The surface this nanobody covers is a patch of loops and helices on the thioredoxin domain of HCF164, a thioredoxin-like protein from rice chloroplasts. It presents a tryptophan and a cluster of aliphatic side chains among charged, mostly acidic neighbours.

The target sequence is: SSASQDAGNPTFPNKDLSRRIALASTIGAVGLFAYQRLDFGGVSLKDLAANATPYEEALSNGKPTVVEFYADWCEVCRELAPDVYKVEQQYKDRVNFVMLNVDNTKWEQELDEFGVEGIPHFAFLDKEGNEEGNVVGRLPKQYFLDNVVALAS

The starting nanobody is: EVQLVESGGGLVQPGGSLRLSCAASGFTFRLSPMYWVRQAPGKGLEWVSEISGDGSTTKYPQSVRGRFTISRDNAKNTLYLQMNSLRPEDTAVYYCAKPGEDKDSLSEINDDDVRGQGTLVTVSS

Structure prediction before any mutation:
């Protein structure tokens, strides 16, 4: 019980540190939340697109195909990327996974042909390249998986 | 390549109106959200309005709400800003903008956004 304690009028000596910790925790929580959504499974949208099967190859190799129309600015597309990747890893031997960036004018004809009016837009093509169905917008992983399983059967 | 060309700026008196246009090419306009931003002399960029690709959702900061209206004509690849009840503080170079790549959804204005060369609006007696 010595007077060496700062018992008189203790100030919180790390006031700036407390604010930095709180800001870092708040920024970290928001950043971690965004990071977890973007990096869930360790895969970004750009990584997914870089590993996708080229469209022309997919049309000619005799496998059914999932075509995703996306853009880099598309938040939902980024949110879904880890789930799309997990399904892709499971089915890549049986199903082509193609990604077409809607900002690339090369795909203007495909955008019209598939009737793309919003993104993400997933088109499901059989082995002959005929569209069997499509899904647009945010979807649960299980719903995406079910469509890929049906296509792969 | 993305190209955005703004037009319709000019000199108006306070209380006046102007309609700005932005001609877009080099990307799929109807699918992309679009923005208007402005830069007053000696100031940084200020977000002015945002519109969804199909035009169904619009957003405005309090400083222009009720006076400015963003719209788009996807058949003509053109973005518009109708500016009414103009005030001297609306004096600025106005730019239309398209979101860039790898953009955080929380950002209003980003260096990766593509902007045109701008159109000057001067509100003065």
């Amino acid at each position: 019980s010595s007077a060496s304690q700062d018992a008189g009028n203790p100030t919180f000596p790390n006031k700036d540190l407390s604010r930095r910790i709180a800001l870092a925790s708040t920024i970290g929580a928001v950043g971690l939340f965004a990071y977890q959504r973007l990096d869930f499974g360790g895969v970004s949208l750009k990584d997914l697109a870089a590993n996708a099967t080229p469209y022309e190859e997919a049309l000619s190799n005799g496998k059914p195909t999932v075509v995703e129309f996306y853009a880099d600015w598309c938040e939902v597309c980024r949110e879904l990327a880890p789930d799309v990747y997990k399904v892709e890893q499971q089915y890549k031997d049986r199903v082509n996974f193609v990604m077409l960036n809607v900002d690339n004018t090369k795909w203007e004809q495909e955008l019209d042909e598939f009737g793309v009016e919003g993104i993400p837009h997933f088109a499901f093509l059989d082995k002959e390249g005929n569209e069997e169905g499509n899904v647009v917008g945010r979807l649960p992983k299980q719903y995406f998986l079910d469509n890929v399983v049906a296509l792969a059967s | 390549e993305v190209q955005l060309v703004e037009s319709g700026g000019g000199l108006v008196q306070p209380g006046g109106s102007l309609r700005l246009s932005c001609a877009a090419s080099g990307f799929t306009f109807r699918l992309s959200p679009m923005y208007w931003v402005r830069q007053a002399p000696g100031k940084g960029l200020e977000w002015v309005s945002e519109i969804s690709g199909d035009g169904s959702t619009t957003k405005y900061p309090q400083s222009v709400r009720g006076r400015f209206t963003i719209s788009r004509d996807n058949a003509k690849n053109t973005l518009y800003l109708q500016m009414n009840s103009l005030r001297p503080e609306d004096t600025a170079v106005y730019y239309c903008a398209k979101p860039g790549e790898d953009k955080d959804s929380l950002s209003e204005i980003n260096d990766d956004d593509v902007r045109g060369q701008g159109t000057l609006v001067t509100v003065s007696s």

Each chain is numbered sequentially, without an antibody numbering scheme. All structures here are computed models, and the binding outcomes drawn from them are predictions rather than measurements. Each step applies one or more mutations to the running best, initially the starting nanobody.

Assume G26N, S32I and D102L are introduced together. Is binding predicted to drop? Yes, steeply. In CDR1, binder Gly26 grazes target Asp103 and Thr105, and binder Ser32 grazes target Trp73. In CDR3, binder Asp102 forms a salt bridge with target Lys46 while lying near the like charge of target Asp72. Leucine would remove both attraction and repulsion, but the variant cannot be placed reliably and no single mutation can be blamed. All three are discarded.

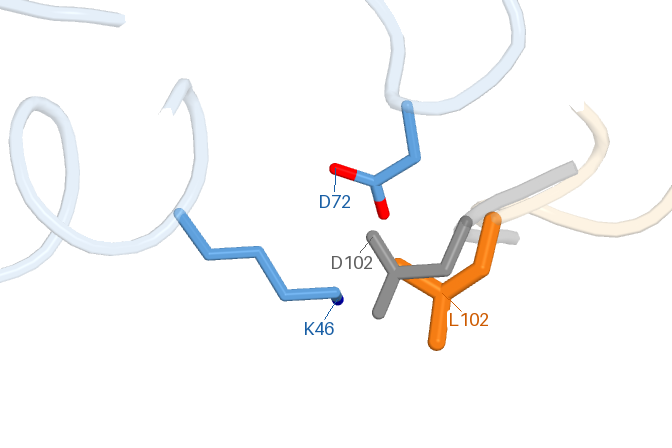
D102L is laid onto the earlier pose beside target Lys46 and Asp72, with the old side chain gray, the new one orange and target residues blue. Only one of the repeated predictions is pictured each time, with dashes for its possible hydrogen bonds; the discussion ignores those that don't recur across predictions.

Does S32D make the nanobody a weaker binder in the model? Yes, far weaker. The light touch of binder Ser32 on target Trp73 gives way to an uncertain complex. A carboxylate is probably costly to bury beside an aromatic ring on an already acidic surface. Serine stays.

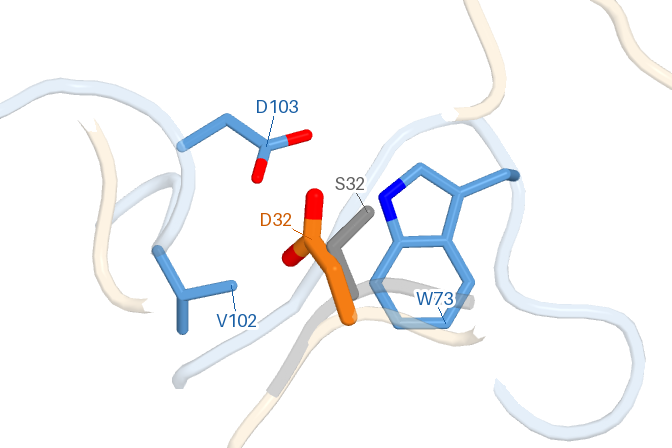
S32D is shown with target Trp73, Val102 and Asp103.

Up, down or flat: where does F27R send predicted binding? Far down. Binder Phe27 only brushes target Asp103 and Thr105, yet arginine leaves no dependable pose. Such slight contacts do not explain the loss, though the ring may support the shape of CDR1. The mutation is dropped.

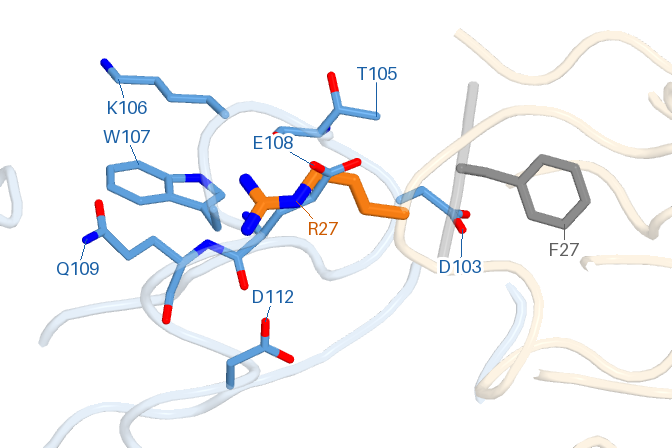
F27R is laid onto the earlier pose near target residues including Asp103, Thr105 and Trp107.

Compare the R30I variant with the running best: which is expected to bind more tightly? The running best, by a wide margin, so it stands. Binder Arg30 in CDR1 makes a salt bridge with target Asp112 and a hydrogen bond to the backbone of target Val116. An isoleucine side chain can do neither, which likely explains why no convincing complex forms.

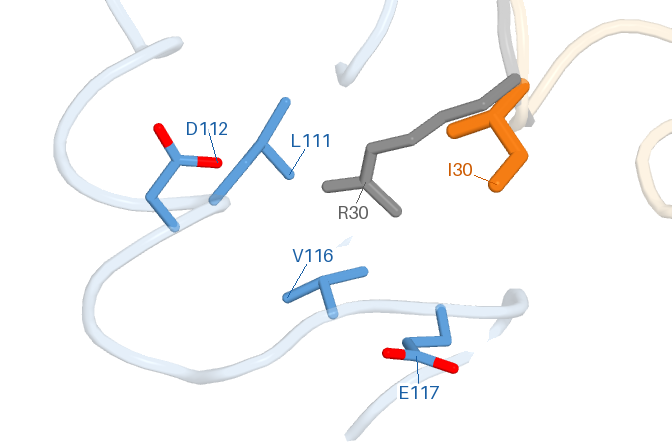
R30I is overlaid on the earlier pose with target Leu111, Asp112, Val116 and Glu117.

What is the predicted verdict on S32P: tighter, looser or the same? Tighter. Binder Pro32 packs against target Trp73, which serine hardly reached. Proline sits well against aromatic rings and may also stiffen CDR1. The pose shifts, bringing binder Arg30 against target Glu117, while binder Thr28 loses its hydrogen bond to the backbone of target Val102. S32P is carried forward.

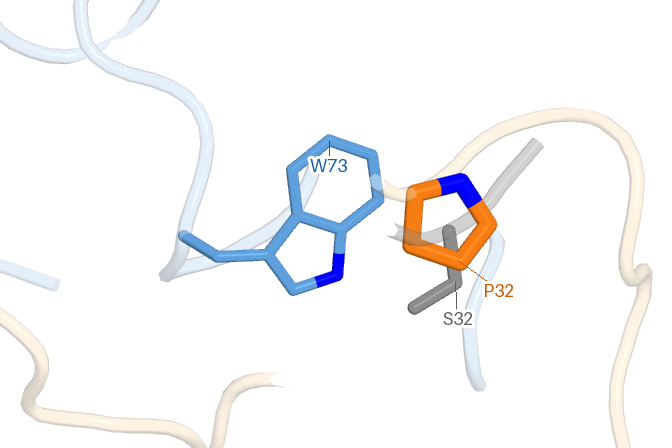
S32P is shown beside target Trp73.

Suppose R30Y, P32I and E101R are made together. Is binding predicted to fall? Yes, sharply, and they are set aside. In the running best, binder Arg30 bonds to the target's Val116 backbone and pairs with its Glu117, while binder Pro32 rests on target Trp73. Binder Glu101 in CDR3 lies against target Asp72, so a positive charge there looks reasonable. With no trustworthy pose, however, its effect cannot be separated from the CDR1 changes.

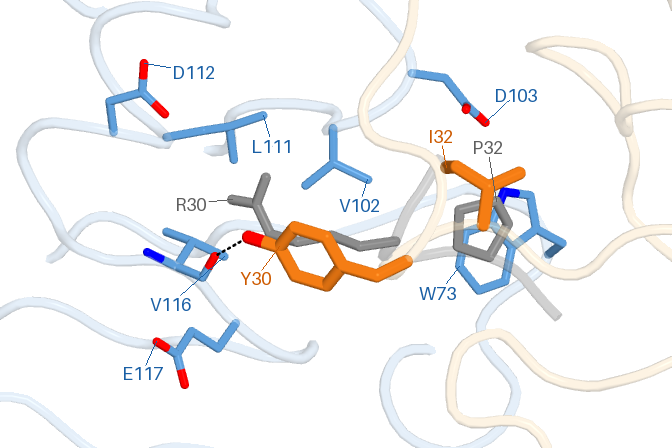
R30Y and P32I appear with target residues including Trp73, Val116 and Glu117.

Do R30K, P32I and K103N weaken predicted binding? Yes, greatly. Lysine keeps the charge of binder Arg30 but lacks its broad hydrogen-bonding group, and isoleucine removes the proline ring from target Trp73. Binder Lys103 in CDR3 only skims target Asp72 and Arg78, making the CDR1 mutations the likelier, though unproven, reason the pose becomes uncertain. None is kept.

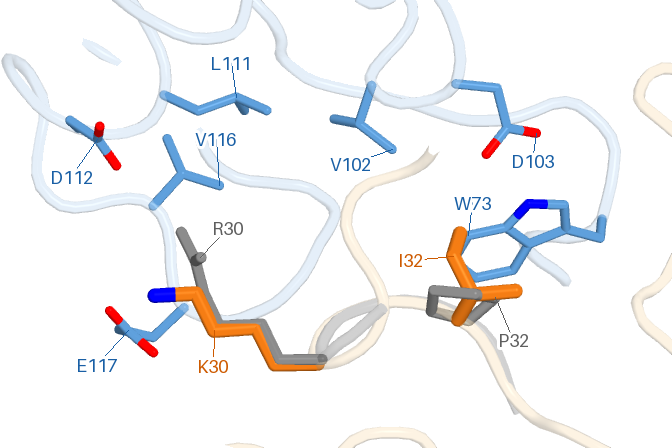
R30K and P32I are laid onto the earlier pose near target Trp73, Asp112, Val116 and Glu117.

Is computed binding up, down or flat with E101P? About flat. Binder Glu101 presses against the like-charged target Asp72, whereas proline, in a shifted pose, scarcely meets it. Relief of repulsion may be offset by lost packing. The running best is unchanged.

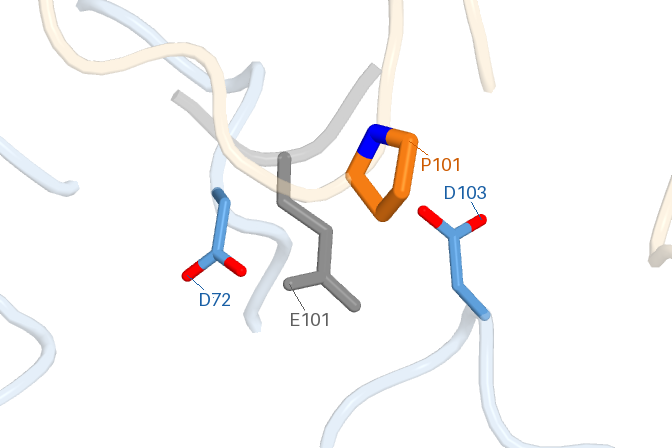
E101P is shown with target Asp72 and Asp103.

Set a variant with E101P, K103Y and S105G against the running best: which is predicted to bind more tightly? The variant. As the pose adjusts, binder Pro101 packs against target Asp72, and the backbones of binder Pro101 and Tyr103 hydrogen-bond to target Arg78. Binder Gly105, like the serine before it, makes no lasting contact. Since E101P alone is neutral, the gain seems to need at least one of its companions. All three are carried forward.

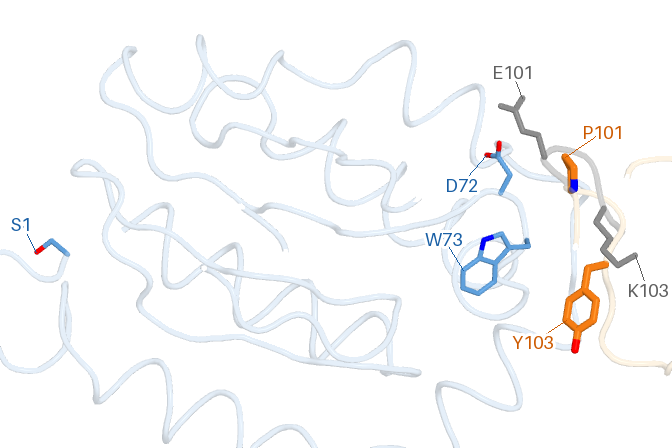
E101P and K103Y appear with target Ser1, Asp72 and Trp73.

Tighter, looser or the same: what is the prediction for P32L, K98R and P101L? Much looser, with no reliable pose. The binder gives up the prolines that meet target Trp73 and Asp72, along with its CDR3 Lys98, which forms a salt bridge with target Asp103. Arginine preserves that charge but changes its reach and shape. Any of these could contribute, and none is retained.

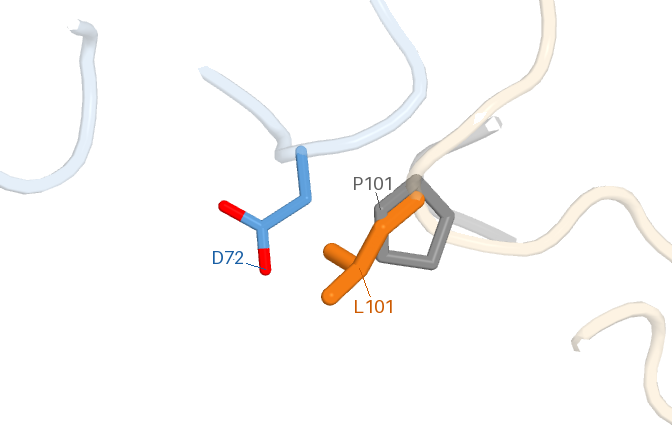
P101L is laid onto the earlier pose beside target Asp72.

Assume T28S, P33A and P101E are introduced. Is binding expected to drop? Yes, a long way, and the running best stands. Binder Thr28 leans on target Leu111 and binder Pro33 on target Trp73, so smaller side chains would thin the CDR1 packing. Glutamate at binder position 101 would return a negative charge to the vicinity of target Asp72. The complex is too uncertain to show which matters most.

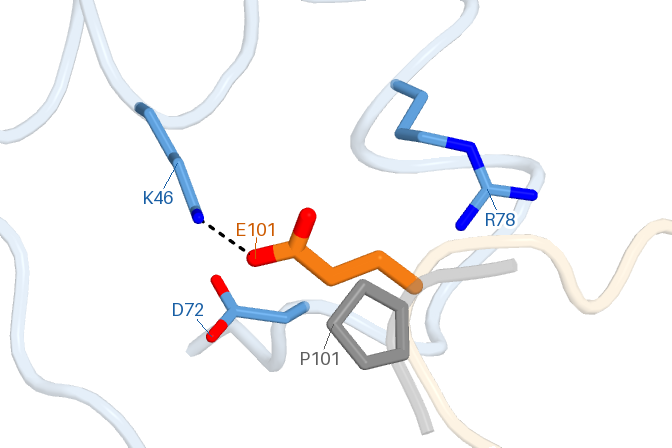
P101E is shown with target Lys46, Asp72 and Arg78.

Do D104Q, D111E and D112S make a weaker binder in the model? No, binding is about unchanged. Binder Asp104 grazes target Glu75 and Arg78, and glutamine grazes only the latter. Binder positions 111 and 112, also in CDR3, hold no steady contact before or after. These charges appear peripheral, and the mutations are not adopted.

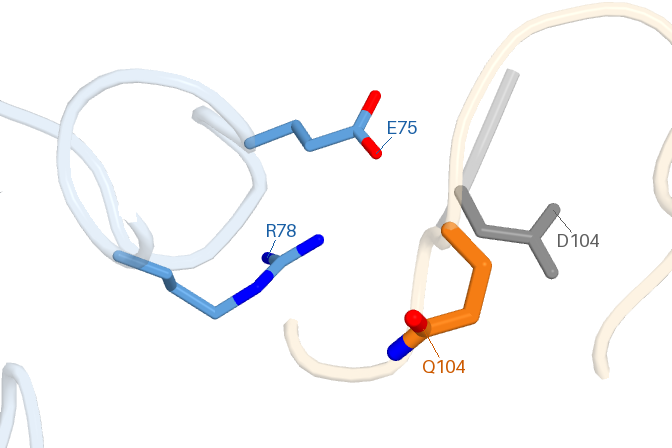
D104Q is shown beside target Glu75 and Arg78.

Up, down or flat: how does P101L alone affect predicted binding? Far down. Binder Pro101 offers packing against target Asp72 and a backbone hydrogen bond to target Arg78, while leucine yields no credible pose. Glutamate was tolerated here earlier, so proline is not the only option. Perhaps a branched, greasy side chain suits this polar spot poorly, or the remodelled loop now relies on proline, which stays.

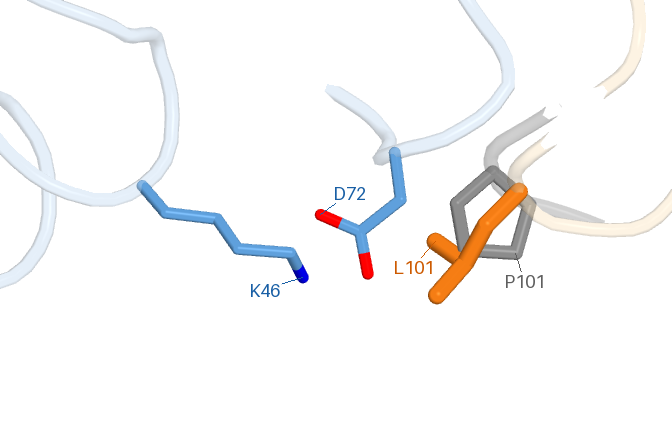
P101L appears with target Lys46 and Asp72.

Compare a variant carrying G53H, D104Q and N110P with the running best: which has the tighter computed binding? The variant does. In CDR2, binder Gly53 has no steady contact, but histidine packs against target Ala3 and hydrogen-bonds to the backbone of target Glu117. The pose moves, and binder Leu31 trades packing on target Trp73 for target Val116. Binder Gln104 still only brushes target Glu75 and Arg78, and binder position 110 remains disengaged. His53 is a plausible contributor, though this step does not isolate it. All three are carried forward.

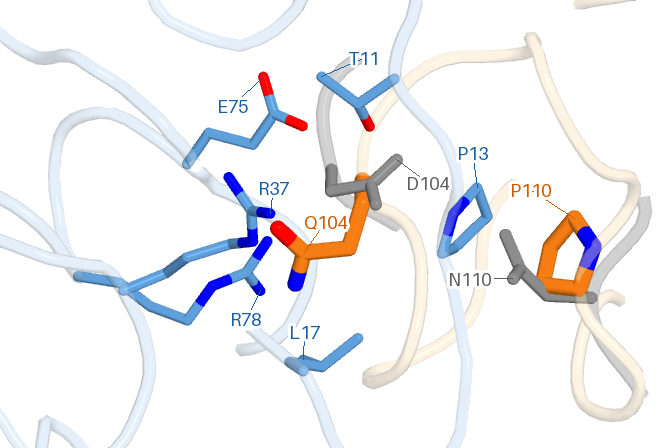
D104Q and N110P are shown with the old binder laid onto the new pose, among target residues including Thr11, Pro13, Glu75 and Arg78.

What is the modelled verdict on P99L: tighter, looser or the same? Far looser. Binder Pro99 in CDR3 joins the CDR1 prolines against target Trp73, and with leucine the nanobody finds no convincing position. The compact ring probably provides a fit or a backbone shape that leucine cannot. Proline remains.

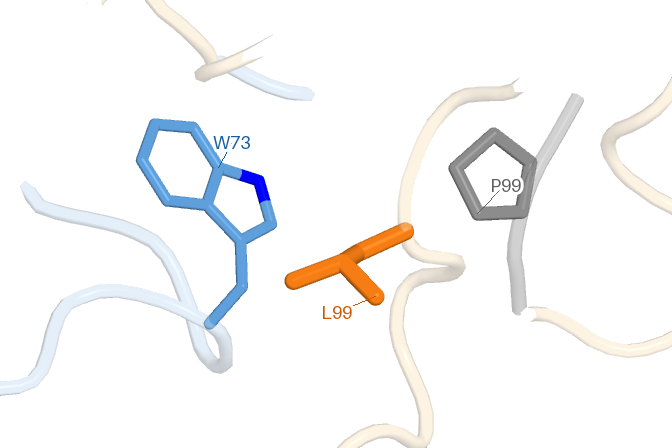
P99L is shown beside target Trp73.

Suppose E108V is introduced. Is binding predicted to drop? Yes, it is, and the mutation is left behind. Neither glutamate nor valine at binder position 108 in CDR3 touches the target consistently. The pose shifts, but the contacts do not explain the decline.

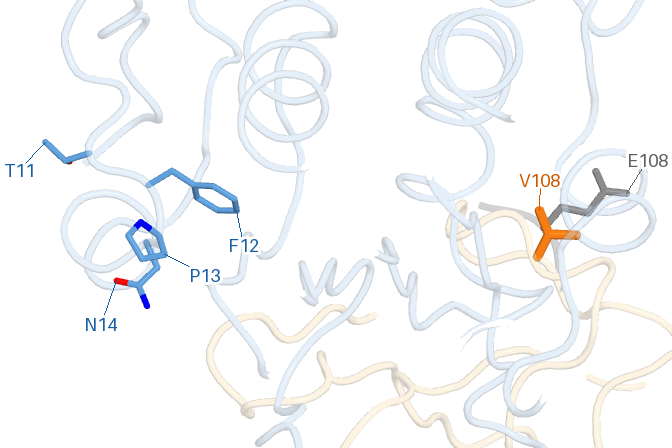
E108V appears with target Thr11, Phe12, Pro13 and Asn14.

Are L106P, S107G and E108T predicted to make a weaker binder? No, a stronger one. None of these binder positions has a steady contact beforehand, and in the shifted pose only Pro106 reaches the target, lightly, at its Glu75. That hardly accounts for the gain, although proline and glycine may reshape CDR3 favorably. All three join the running best.

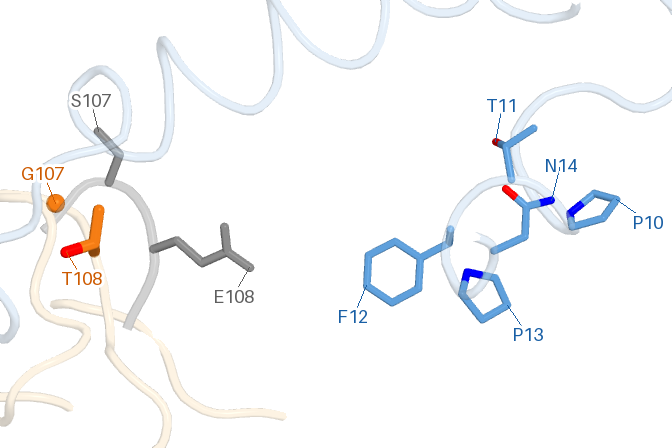
S107G and E108T are shown with the target stretch from Pro10 to Asn14.

Is predicted binding up, down or flat with T28R, L31Y and P32V? Heavily down, and they are discarded. Binder Leu31 nestles among target Val102, Leu111, Val116 and Glu117, with binder Thr28 against target Leu111 and binder Pro32 against target Trp73. Arginine and tyrosine may crowd this largely nonpolar patch, while valine removes the proline ring. No dependable pose remains, and the individual effects are unresolved.

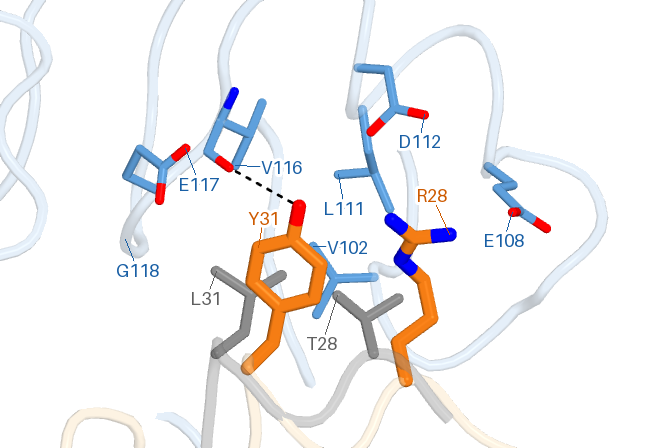
L31Y and T28R appear with target residues including Val102, Leu111, Val116 and Glu117.

The overall best design carries S32P, G53H, E101P, K103Y, D104Q, S105G, L106P, S107G, E108T and N110P. It is predicted to bind far better than the starting nanobody, with a confidently modelled interface.

Its sequence is: EVQLVESGGGLVQPGGSLRLSCAASGFTFRLPPMYWVRQAPGKGLEWVSEISHDGSTTKYPQSVRGRFTISRDNAKNTLYLQMNSLRPEDTAVYYCAKPGPDYQGPGTIPDDDVRGQGTLVTVSS

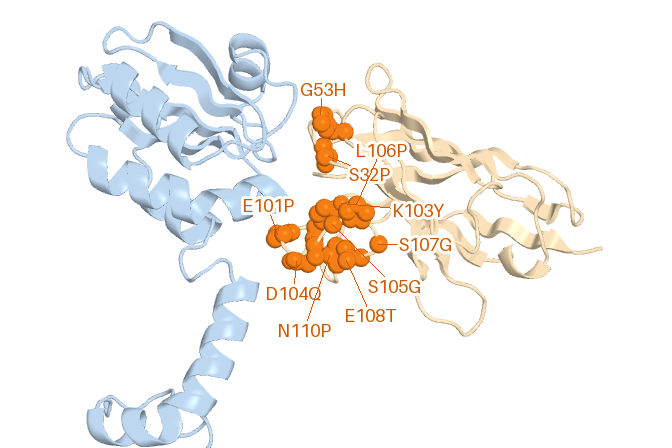
The whole final complex shows the target in pale blue and the binder in pale orange, with side chains that differ from the start as orange spheres.

What does this target want from a binder? The predictions favor compact rings around target Trp73, supplied by binder Pro32, Pro33 and Pro99 and joined in the final model by binder Tyr103. They favor arginine at binder position 30, pairing with target Asp112 and Glu117 and bonding to the target's Val116 backbone. The best design also keeps the modestly sized binder Thr28 and Leu31 on the aliphatic patch and binder Lys98 opposite target Asp103, although these are only ever changed in combinations.

Further along CDR3, the predictions favor a loop that presents its backbone: binder Pro101 and Tyr103 bond this way to target Arg78, and binder Gly105 to target Glu75. Histidine at binder position 53 arrives with a gain, but its contacts are not among the main ones in the final model.

The clearest things to avoid in the binder, each predicted to hurt on its own, are arginine at 27, isoleucine at 30, aspartate at 32, leucine at 99 or 101 and, less severely, valine at 108. Branched aliphatic residues at 32 are also suspect, since every variant bearing one fares far worse, though always alongside other mutations.